Antibody substitutions against a molybdopterin synthase sulfur carrier subunit

The surface this antibody covers is made mostly of loops, including the target's C-terminal tail, with a short stretch of strand and part of a helix alongside. The target is the molybdopterin synthase sulfur carrier subunit of Prochlorococcus marinus, and the binder is an Fv, a pair of heavy-chain and light-chain variable domains. Every structure and outcome here is computed, and none is measured.

Target sequence: MKNNTSQIKVLLFAELSEKYGWDEKYLSLDLIEDKKAKSILKHININVAHQSIIVAINKEISSLEATVKDNDEVAFMPIFTGG

Starting design: VH: EVQLVESGGGLVQPGGSLRLSCAASGFTSSDSLDNWVRQAPGKGLEWVGEIKTIANVSTTHYAESVKGRFTISRDDSKNSLYLQMNSLKTEDTAVYYCARIPITYTGGRFKLSTDMPWGQGTTVTVSS VL: DIVMTQTPLSLSVTPGQPASISCKSSQSLEHFDDYNYLNWVLQKPGQSPQRLIYEASNRDSGVPDRFSGSGSGTDFTLKISRVEAEDVGVYYCMQSLEYLTFGQGTKLEIK

Predicted starting complex, target first:
């Protein structure tokens, strides 16, 4: 029940969840070297253009450069391009 | 039709400050991805920074050459984007352009416009 | 940081002849949806920059069909099938995958 390692909850929304086949994972924060939200995407091999992504940390829209802390919930939502 | 007009450029000494404005007309989206780009005399285009605004939350990112000295902000009541430039250096001498890309929310999805309007530029000269 | 490298840096073309400009990125510009986040921008003499091509190959509105973009991943090309006098200026490739980065520019002149 209680986890003594640093851990984050990662959520994928919309077409990101559909493309990668999952909508929720727990990750060890220790695996994210610089503790930045953008590095989570790199760690889980999700290649998303910065202009095409929204990140929310604990339900608040944030920057990909934001520092992620133990027990944070980090959600990624796509912004569609096209024409 | 979206139109962007930059202003606020001028001559300033090293160490000084300037605030550039980018006034928009025909731009109705409250969500957007906005950029400042500059061009030194006789040189190419260089990205300065961005402000991305989604659901009234703005996040910023800057080129290393200006980080800590430049600040991007916006004022929705004036439909304007700003670049506050502090601790100016001769290397900051350039024409400064703004580019704004609307983001819309339709059909349960955020969508980035395929249009990328640019302003006509404002000139900043940093010289003793 | 994504580095964009253009070749050539200068191009002198007889009117009516083709022109080709290459752009290479230091890393793939391909997004998860298979689009390539590569743009071509033209700055005509005395004017602001204006985008010509987005997503590697899509022409912006009003751009003549003699302009075409191609490529994927790290290698991209802008071609002008028949250069006209109004095409003079500096052409930049611009990546938009991670913020914005420009190539050095290619100056197109008429000889």
């Amino acid at each position: 029940m209680k986890n003594n390692t640093s851990q984050i909850k990662v959520l994928l929304f919309a077409e990101l969840s559909e493309k990668y086949g999952w909508d929720e994972k727990y990750l060890s924060l220790d695996l994210i070297e610089d503790k930045k939200a953008k590095s989570i995407l790199k760690h889980i091999n999700i290649n998303v253009a910065h202009q095409s992504i929204i990140v929310a940390i604990n339900k608040e829209i944030s920057s990909l450069e934001a520092t992620v802390k133990d027990n944070d919930e980090v959600a990624f939502m796509p912004i569609f391009t096209g024409g | 039709e979206v139109q962007l007009v930059e202003s606020g450029g001028g001559l300033v000494q090293p160490g000084g400050s300037l605030r550039l404005s980018c006034a928009a007309s025909g731009f109705t989206s409250s969500d957007s991805l906005d950029n400042w780009v500059r061009q030194a005399p006789g040189k190419g285009l260089e990205w300065v920074g961005e402000i991305k605004t989604i659901a009234n939350v703005s996040t910023t990112h800057y080129a290393e050459s200006v980080k800590g000295r430049f600040t991007i902000s916006r004022d929705d009541s004036k439909n304007s984007l700003y670049l506050q430039m502090n601790s100016l250096k001769t290397e900051d001498t350039a024409v400064y352009y703004c580019a704004r890309i609307p983001i819309t929310y339709t059909g349960g999805r955020f969508k980035l416009s395929t249009d990328m309007p640019w302003g006509q530029g404002t000139t900043v000269t940093v010289s003793s | 940081d994504i580095v964009m490298t253009q070749t050539p840096l200068s191009l002198s073309v007889t009117p009516g002849q083709p022109a080709s400009i290459s752009c290479k990125s230091s890393q793939s510009l391909e997004h998860f949806d298979d689009y390539n986040y590569l743009n071509w921008v033209l700055q005509k003499p005395g004017q602001s920059p204006q985008r010509l091509i987005y997503e590697a190959s899509n022409r912006d509105s009003g751009v003549p069909d003699r302009f075409s973009g191609s490529g994927s991943g790290t290698d991209f090309t802008l071609k002008i099938s028949r250069v006209e006098a109004e095409d003079v200026g500096v052409y930049y490739c611009m990546q938009s995958l991670e913020y914005l980065t420009f190539g050095q520019g290619t100056k197109l002149e008429i000889k």

Residues are numbered sequentially along each chain, without an antibody numbering scheme. Each variant is made from the best design so far and compared with it.

Q: Does heavy-chain V57Y compromise predicted binding?

A: Yes, it does. This CDR-H2 valine rests against target I61, and with tyrosine the complex has no reliable pose. The ring may be too large for the site, though there are no new contacts to confirm that. Valine stays.

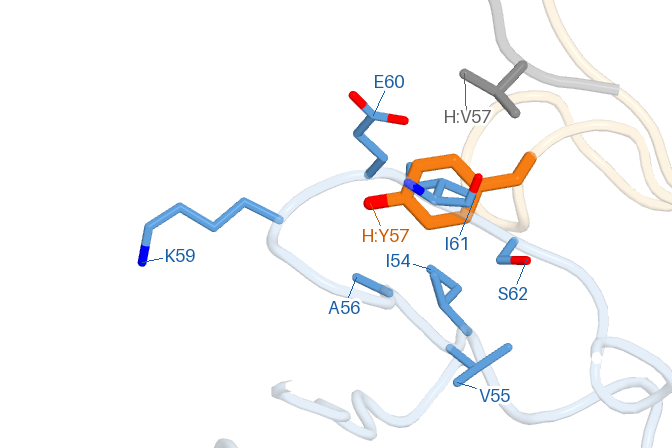
Heavy-chain V57Y is overlaid on the earlier pose near target I54, E60 and I61, with the old side chain gray, the new one orange and target residues blue. Each close-up shows one of several predicted models, with close polar atoms joined by dashes; the text goes by what most predictions agree on, which may be fewer bonds.

Q: Does light-chain F32Y raise, lower or preserve predicted binding?

A: It raises it. In CDR-L1, either ring lies against target L16, K19, Y20 and V48, with a backbone-to-backbone hydrogen bond to target N47. A backbone hydrogen bond to target K19 disappears, so the contacts do not explain the gain. Perhaps the hydroxyl suits this partly polar patch. Tyrosine is carried forward.

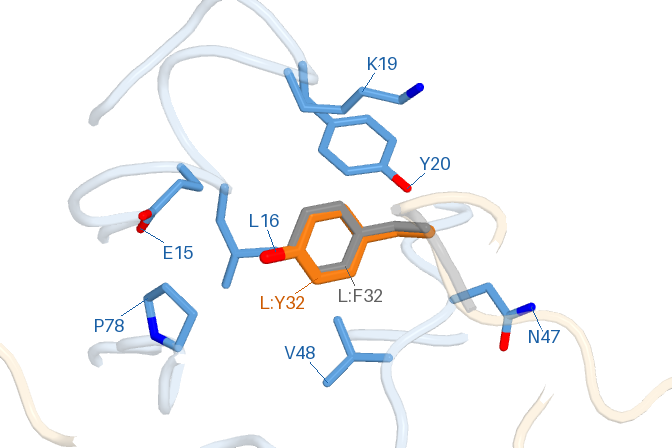
Light-chain F32Y is shown with target L16, K19, Y20, N47 and V48.

Q: How does light-chain L97K stack up against the best design so far?

A: It falls behind in modelled binding. The CDR-L3 leucine touches target A49, and its backbone bonds to that of target H50. Lysine keeps the first contact but loses the hydrogen bond, while contacts around target Q51 rearrange. A charged side chain probably fits poorly beside the nonpolar alanine, and it is not kept.

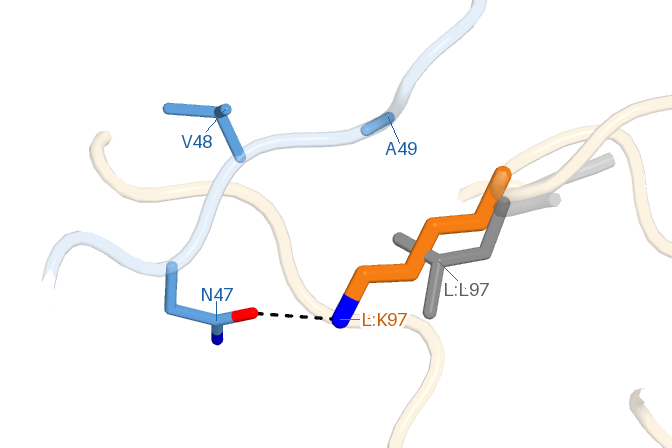
Light-chain L97K is shown beside target N47, V48 and A49.

Q: Is heavy-chain R109H expected to compromise binding?

A: Yes, predicted binding weakens. The CDR-H3 arginine forms a salt bridge with target E15 and leans on target F80. Histidine meets target F13 instead, the pose shifts, and other contacts with target F80 and S52 are lost. Shorter and mostly neutral, histidine seems unable to replace the charge pair, so arginine remains.

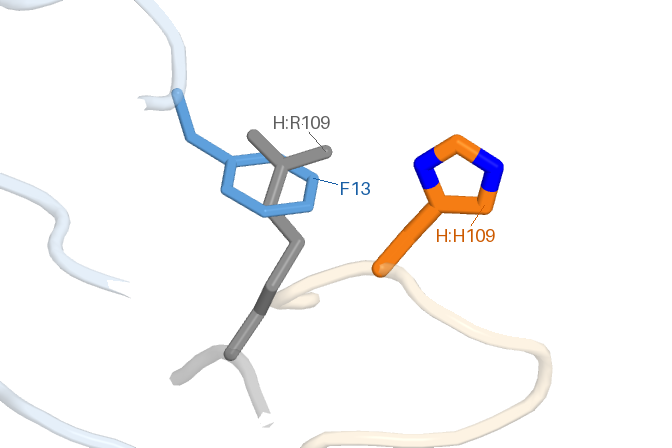
Heavy-chain R109H is shown near target F13, with the old binder overlaid on the new pose.

Q: Is modelled binding raised, lowered or preserved by heavy-chain V57L?

A: It is lowered sharply. Valine's contact with target I61 gives way to a complex that cannot be placed with confidence. Leucine is just as nonpolar and only one carbon larger. Together with the tyrosine result, this suggests a need for valine's compact shape, and valine is retained.

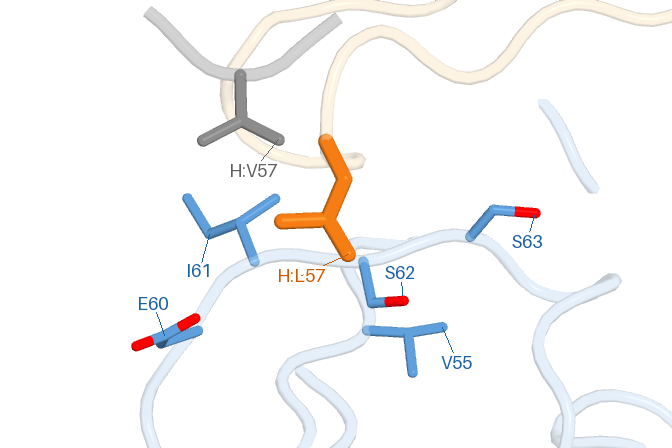
Heavy-chain V57L is overlaid on the earlier pose near target E60, I61 and S62.

Q: Where does light-chain Y99R stand against the best design so far?

A: Far behind in predicted binding. This CDR-L3 tyrosine lies against target H50 and hydrogen-bonds to target E65. Arginine could in principle pair with that glutamate, yet no dependable pose emerges. Positive charge apparently cannot stand in for the ring and its hydroxyl, so tyrosine stays.

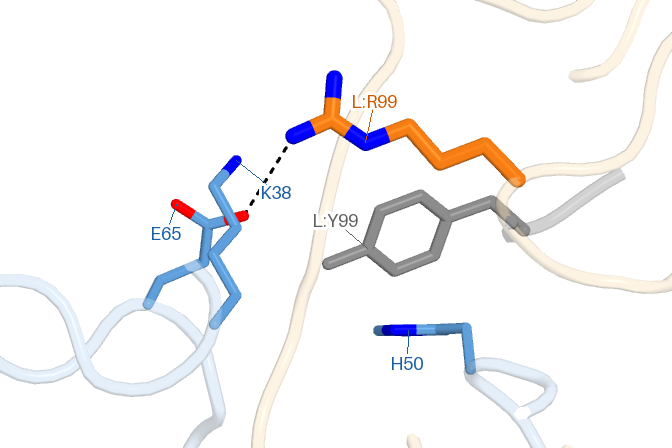
Light-chain Y99R is shown with target K38, H50 and E65.

Q: Does heavy-chain I103V compromise computed binding?

A: No, it is about the same. The CDR-H3 isoleucine only grazes target I79, and valine makes no lasting target contact. There is probably little to lose by trimming a carbon here. With no clear gain, isoleucine is kept.

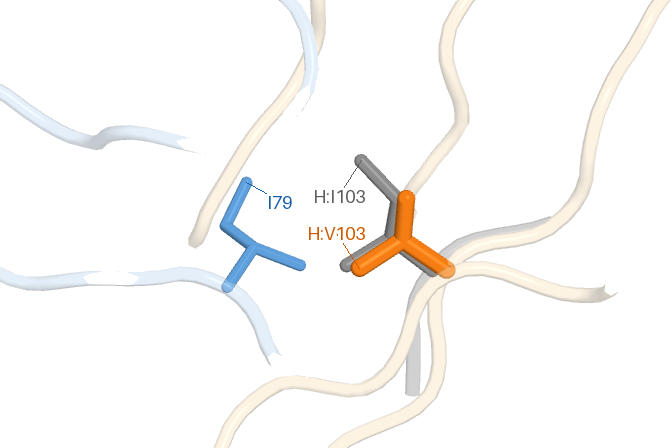
Heavy-chain I103V is shown near target I79.

Q: Does light-chain Y32E raise, lower or preserve expected binding?

A: It lowers it greatly. Tyrosine covers target L16, K19, Y20 and V48, whereas the glutamate variant has no trustworthy pose. Even with a lysine nearby, the patch likely needs broad nonpolar contact that a carboxylate cannot supply. The substitution is dropped.

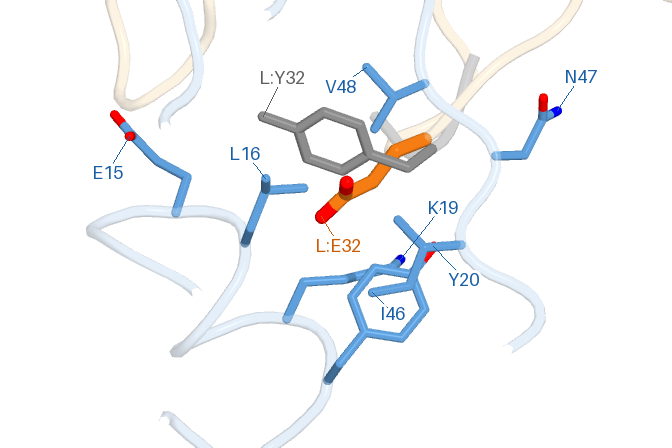
Light-chain Y32E is overlaid on the earlier pose among target L16, K19, Y20 and V48.

Q: How does light-chain Y32L compare with the best design so far?

A: It trails in predicted binding. Leucine still touches target K19 and V48, but loses target L16, Y20 and the backbone bond to N47. Neighboring light-chain H31 also loses its hydrogen bond to target A49. Nonpolar character seems insufficient without the reach of a ring, and tyrosine remains.

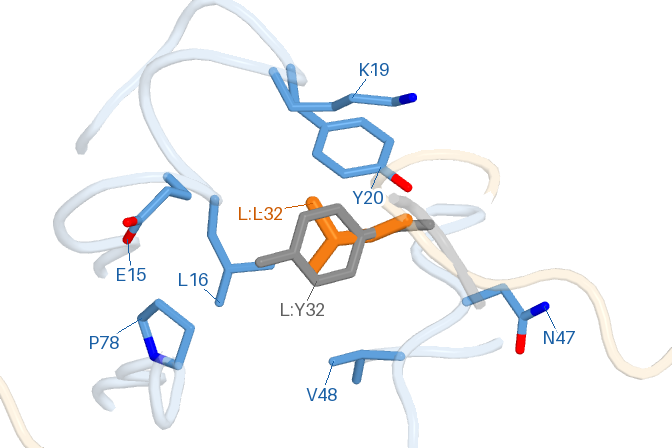
Light-chain Y32L is shown with target L16, K19, Y20, N47 and V48.

Q: Is predicted binding compromised by light-chain Y99A?

A: Yes, severely. Alanine removes the ring that meets target H50 and the hydroxyl available to target E65, and the pose becomes uncertain. Since arginine also fares badly, tyrosine's combination of shape and hydrogen bonding appears to matter. It is retained.

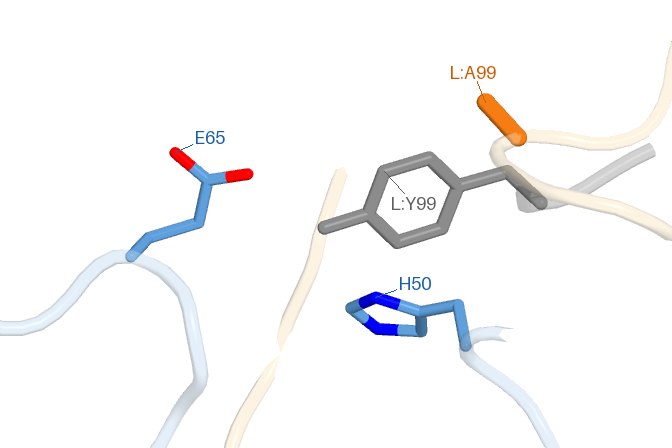
Light-chain Y99A is overlaid on the earlier pose beside target H50 and E65.

Q: Does light-chain Y35R raise, lower or preserve modelled binding?

A: It raises it. This CDR-L1 tyrosine has no consistent target contact. Arginine settles against target T81 and hydrogen-bonds to both its backbone and its side chain. A long, flexible hydrogen-bond donor plausibly suits the oxygen atoms of the target's tail. Arginine is carried forward alongside light-chain Y32.

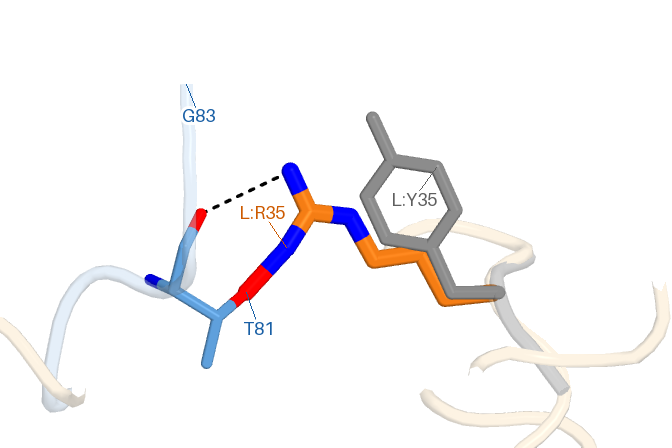
Light-chain Y35R is shown with target T81 and G83.

Q: With light-chain R35 in place, how does light-chain Y32L stack up against the best design so far?

A: Far behind in computed binding. This time leucine keeps target L16, K19, V48 and the backbone bond to N47, and adds a backbone bond to target K19. It loses tyrosine's contacts with target E15 and Y20. Elsewhere, contacts with target T81 are gained and one with target F80 is lost. Both leucine variants give up target Y20, which again points to the ring, though the contacts do not explain why this loss is larger. Tyrosine stays.

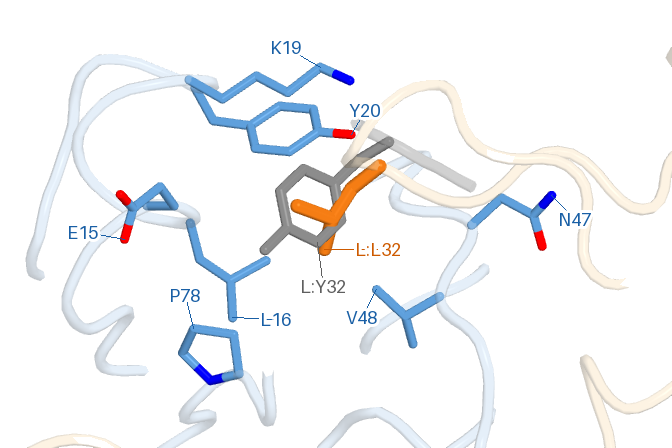
Light-chain Y32L is shown among target E15, L16, K19, Y20 and V48.

Q: Does heavy-chain F110Y compromise expected binding?

A: No, it is essentially intact. Both CDR-H3 rings sit against target I54 and I79, and the backbone bond to target F80 persists. A salt bridge between light-chain E98 and target K38 is lost without evident cost. The hydroxyl seems tolerated but finds no target partner, and phenylalanine is kept.

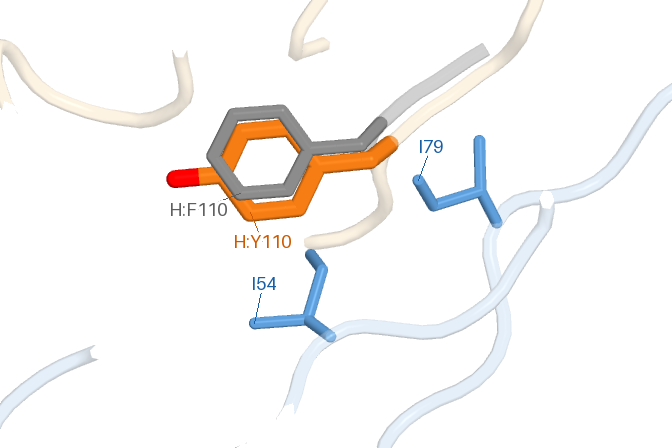
Heavy-chain F110Y is shown with target I54 and I79.

Q: Is predicted binding raised, lowered or preserved by light-chain L97Y?

A: It is raised greatly. Tyrosine keeps leucine's contact with target A49 and the backbone bond to target H50. It also presses against target V48 and hydrogen-bonds to that residue's backbone. These additions apparently outweigh two lost contacts, light-chain E30 with target N47 and light-chain Y99 with target H50. Unlike lysine, tyrosine offers a broad, uncharged surface with a polar tip, which may suit this loop. It is carried forward.

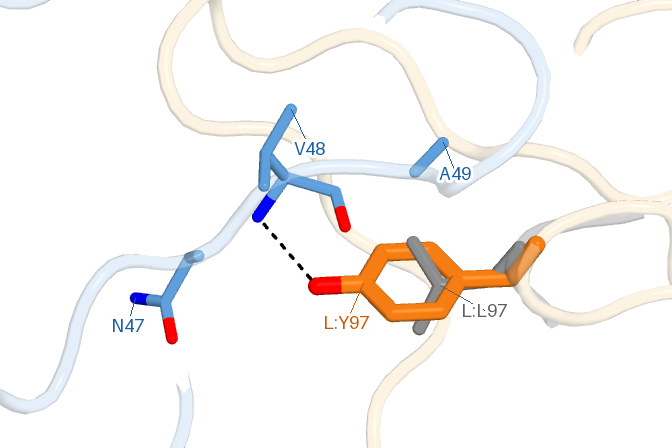
Light-chain L97Y is shown beside target N47, V48 and A49.

Q: How does heavy-chain K52M fare against the best design so far?

A: It comes out behind in modelled binding. The CDR-H2 lysine hydrogen-bonds to the backbones of target H50 and I53, while methionine only brushes target Q51 and I79. Methionine has similar reach but no amino group to offer backbone carbonyls, which likely accounts for the loss, although a few other contacts also change. Lysine stays.

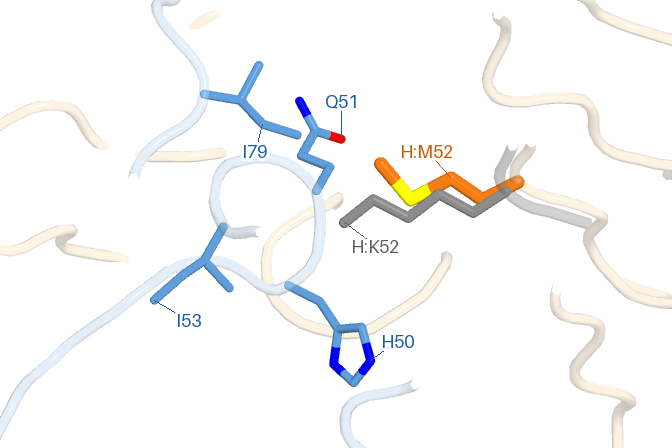
Heavy-chain K52M is shown with target H50, Q51, I53 and I79.

The best design overall carries light-chain F32Y, Y35R and L97Y, with the heavy chain unchanged. Its predicted binding is far better than that of the starting design, and its interface is modelled with confidence.

Final design: VH: EVQLVESGGGLVQPGGSLRLSCAASGFTSSDSLDNWVRQAPGKGLEWVGEIKTIANVSTTHYAESVKGRFTISRDDSKNSLYLQMNSLKTEDTAVYYCARIPITYTGGRFKLSTDMPWGQGTTVTVSS VL: DIVMTQTPLSLSVTPGQPASISCKSSQSLEHYDDRNYLNWVLQKPGQSPQRLIYEASNRDSGVPDRFSGSGSGTDFTLKISRVEAEDVGVYYCMQSYEYLTFGQGTKLEIK

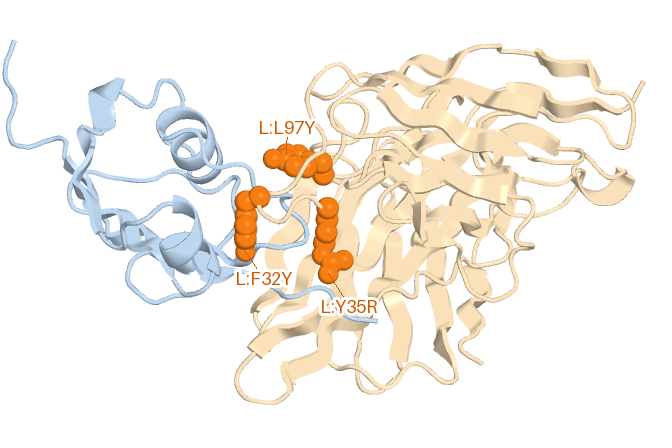
The whole final complex shows the target in pale blue, the binder in pale orange and the side chains that differ from the start as orange spheres.

Against this target, the predictions favor light-chain tyrosines in three places: position 32 over target L16, K19, Y20 and V48, position 97 along target V48 to H50, and position 99 beside target E65. They also favor long, positively charged side chains where a specific partner is in reach: light-chain R35 for target T81, heavy-chain K52 for the backbones of target H50 and I53, and heavy-chain R109 for target E15. Heavy-chain position 57 does best with a compact valine against target I61. There is more freedom at heavy-chain 110, which accepts phenylalanine or tyrosine, and at heavy-chain 103, which accepts isoleucine or valine.

The predictions argue against enlarging heavy-chain V57, removing the ring at light-chain 32 or 99, placing lysine at light-chain 97, and giving up the charged tips of heavy-chain K52 and R109.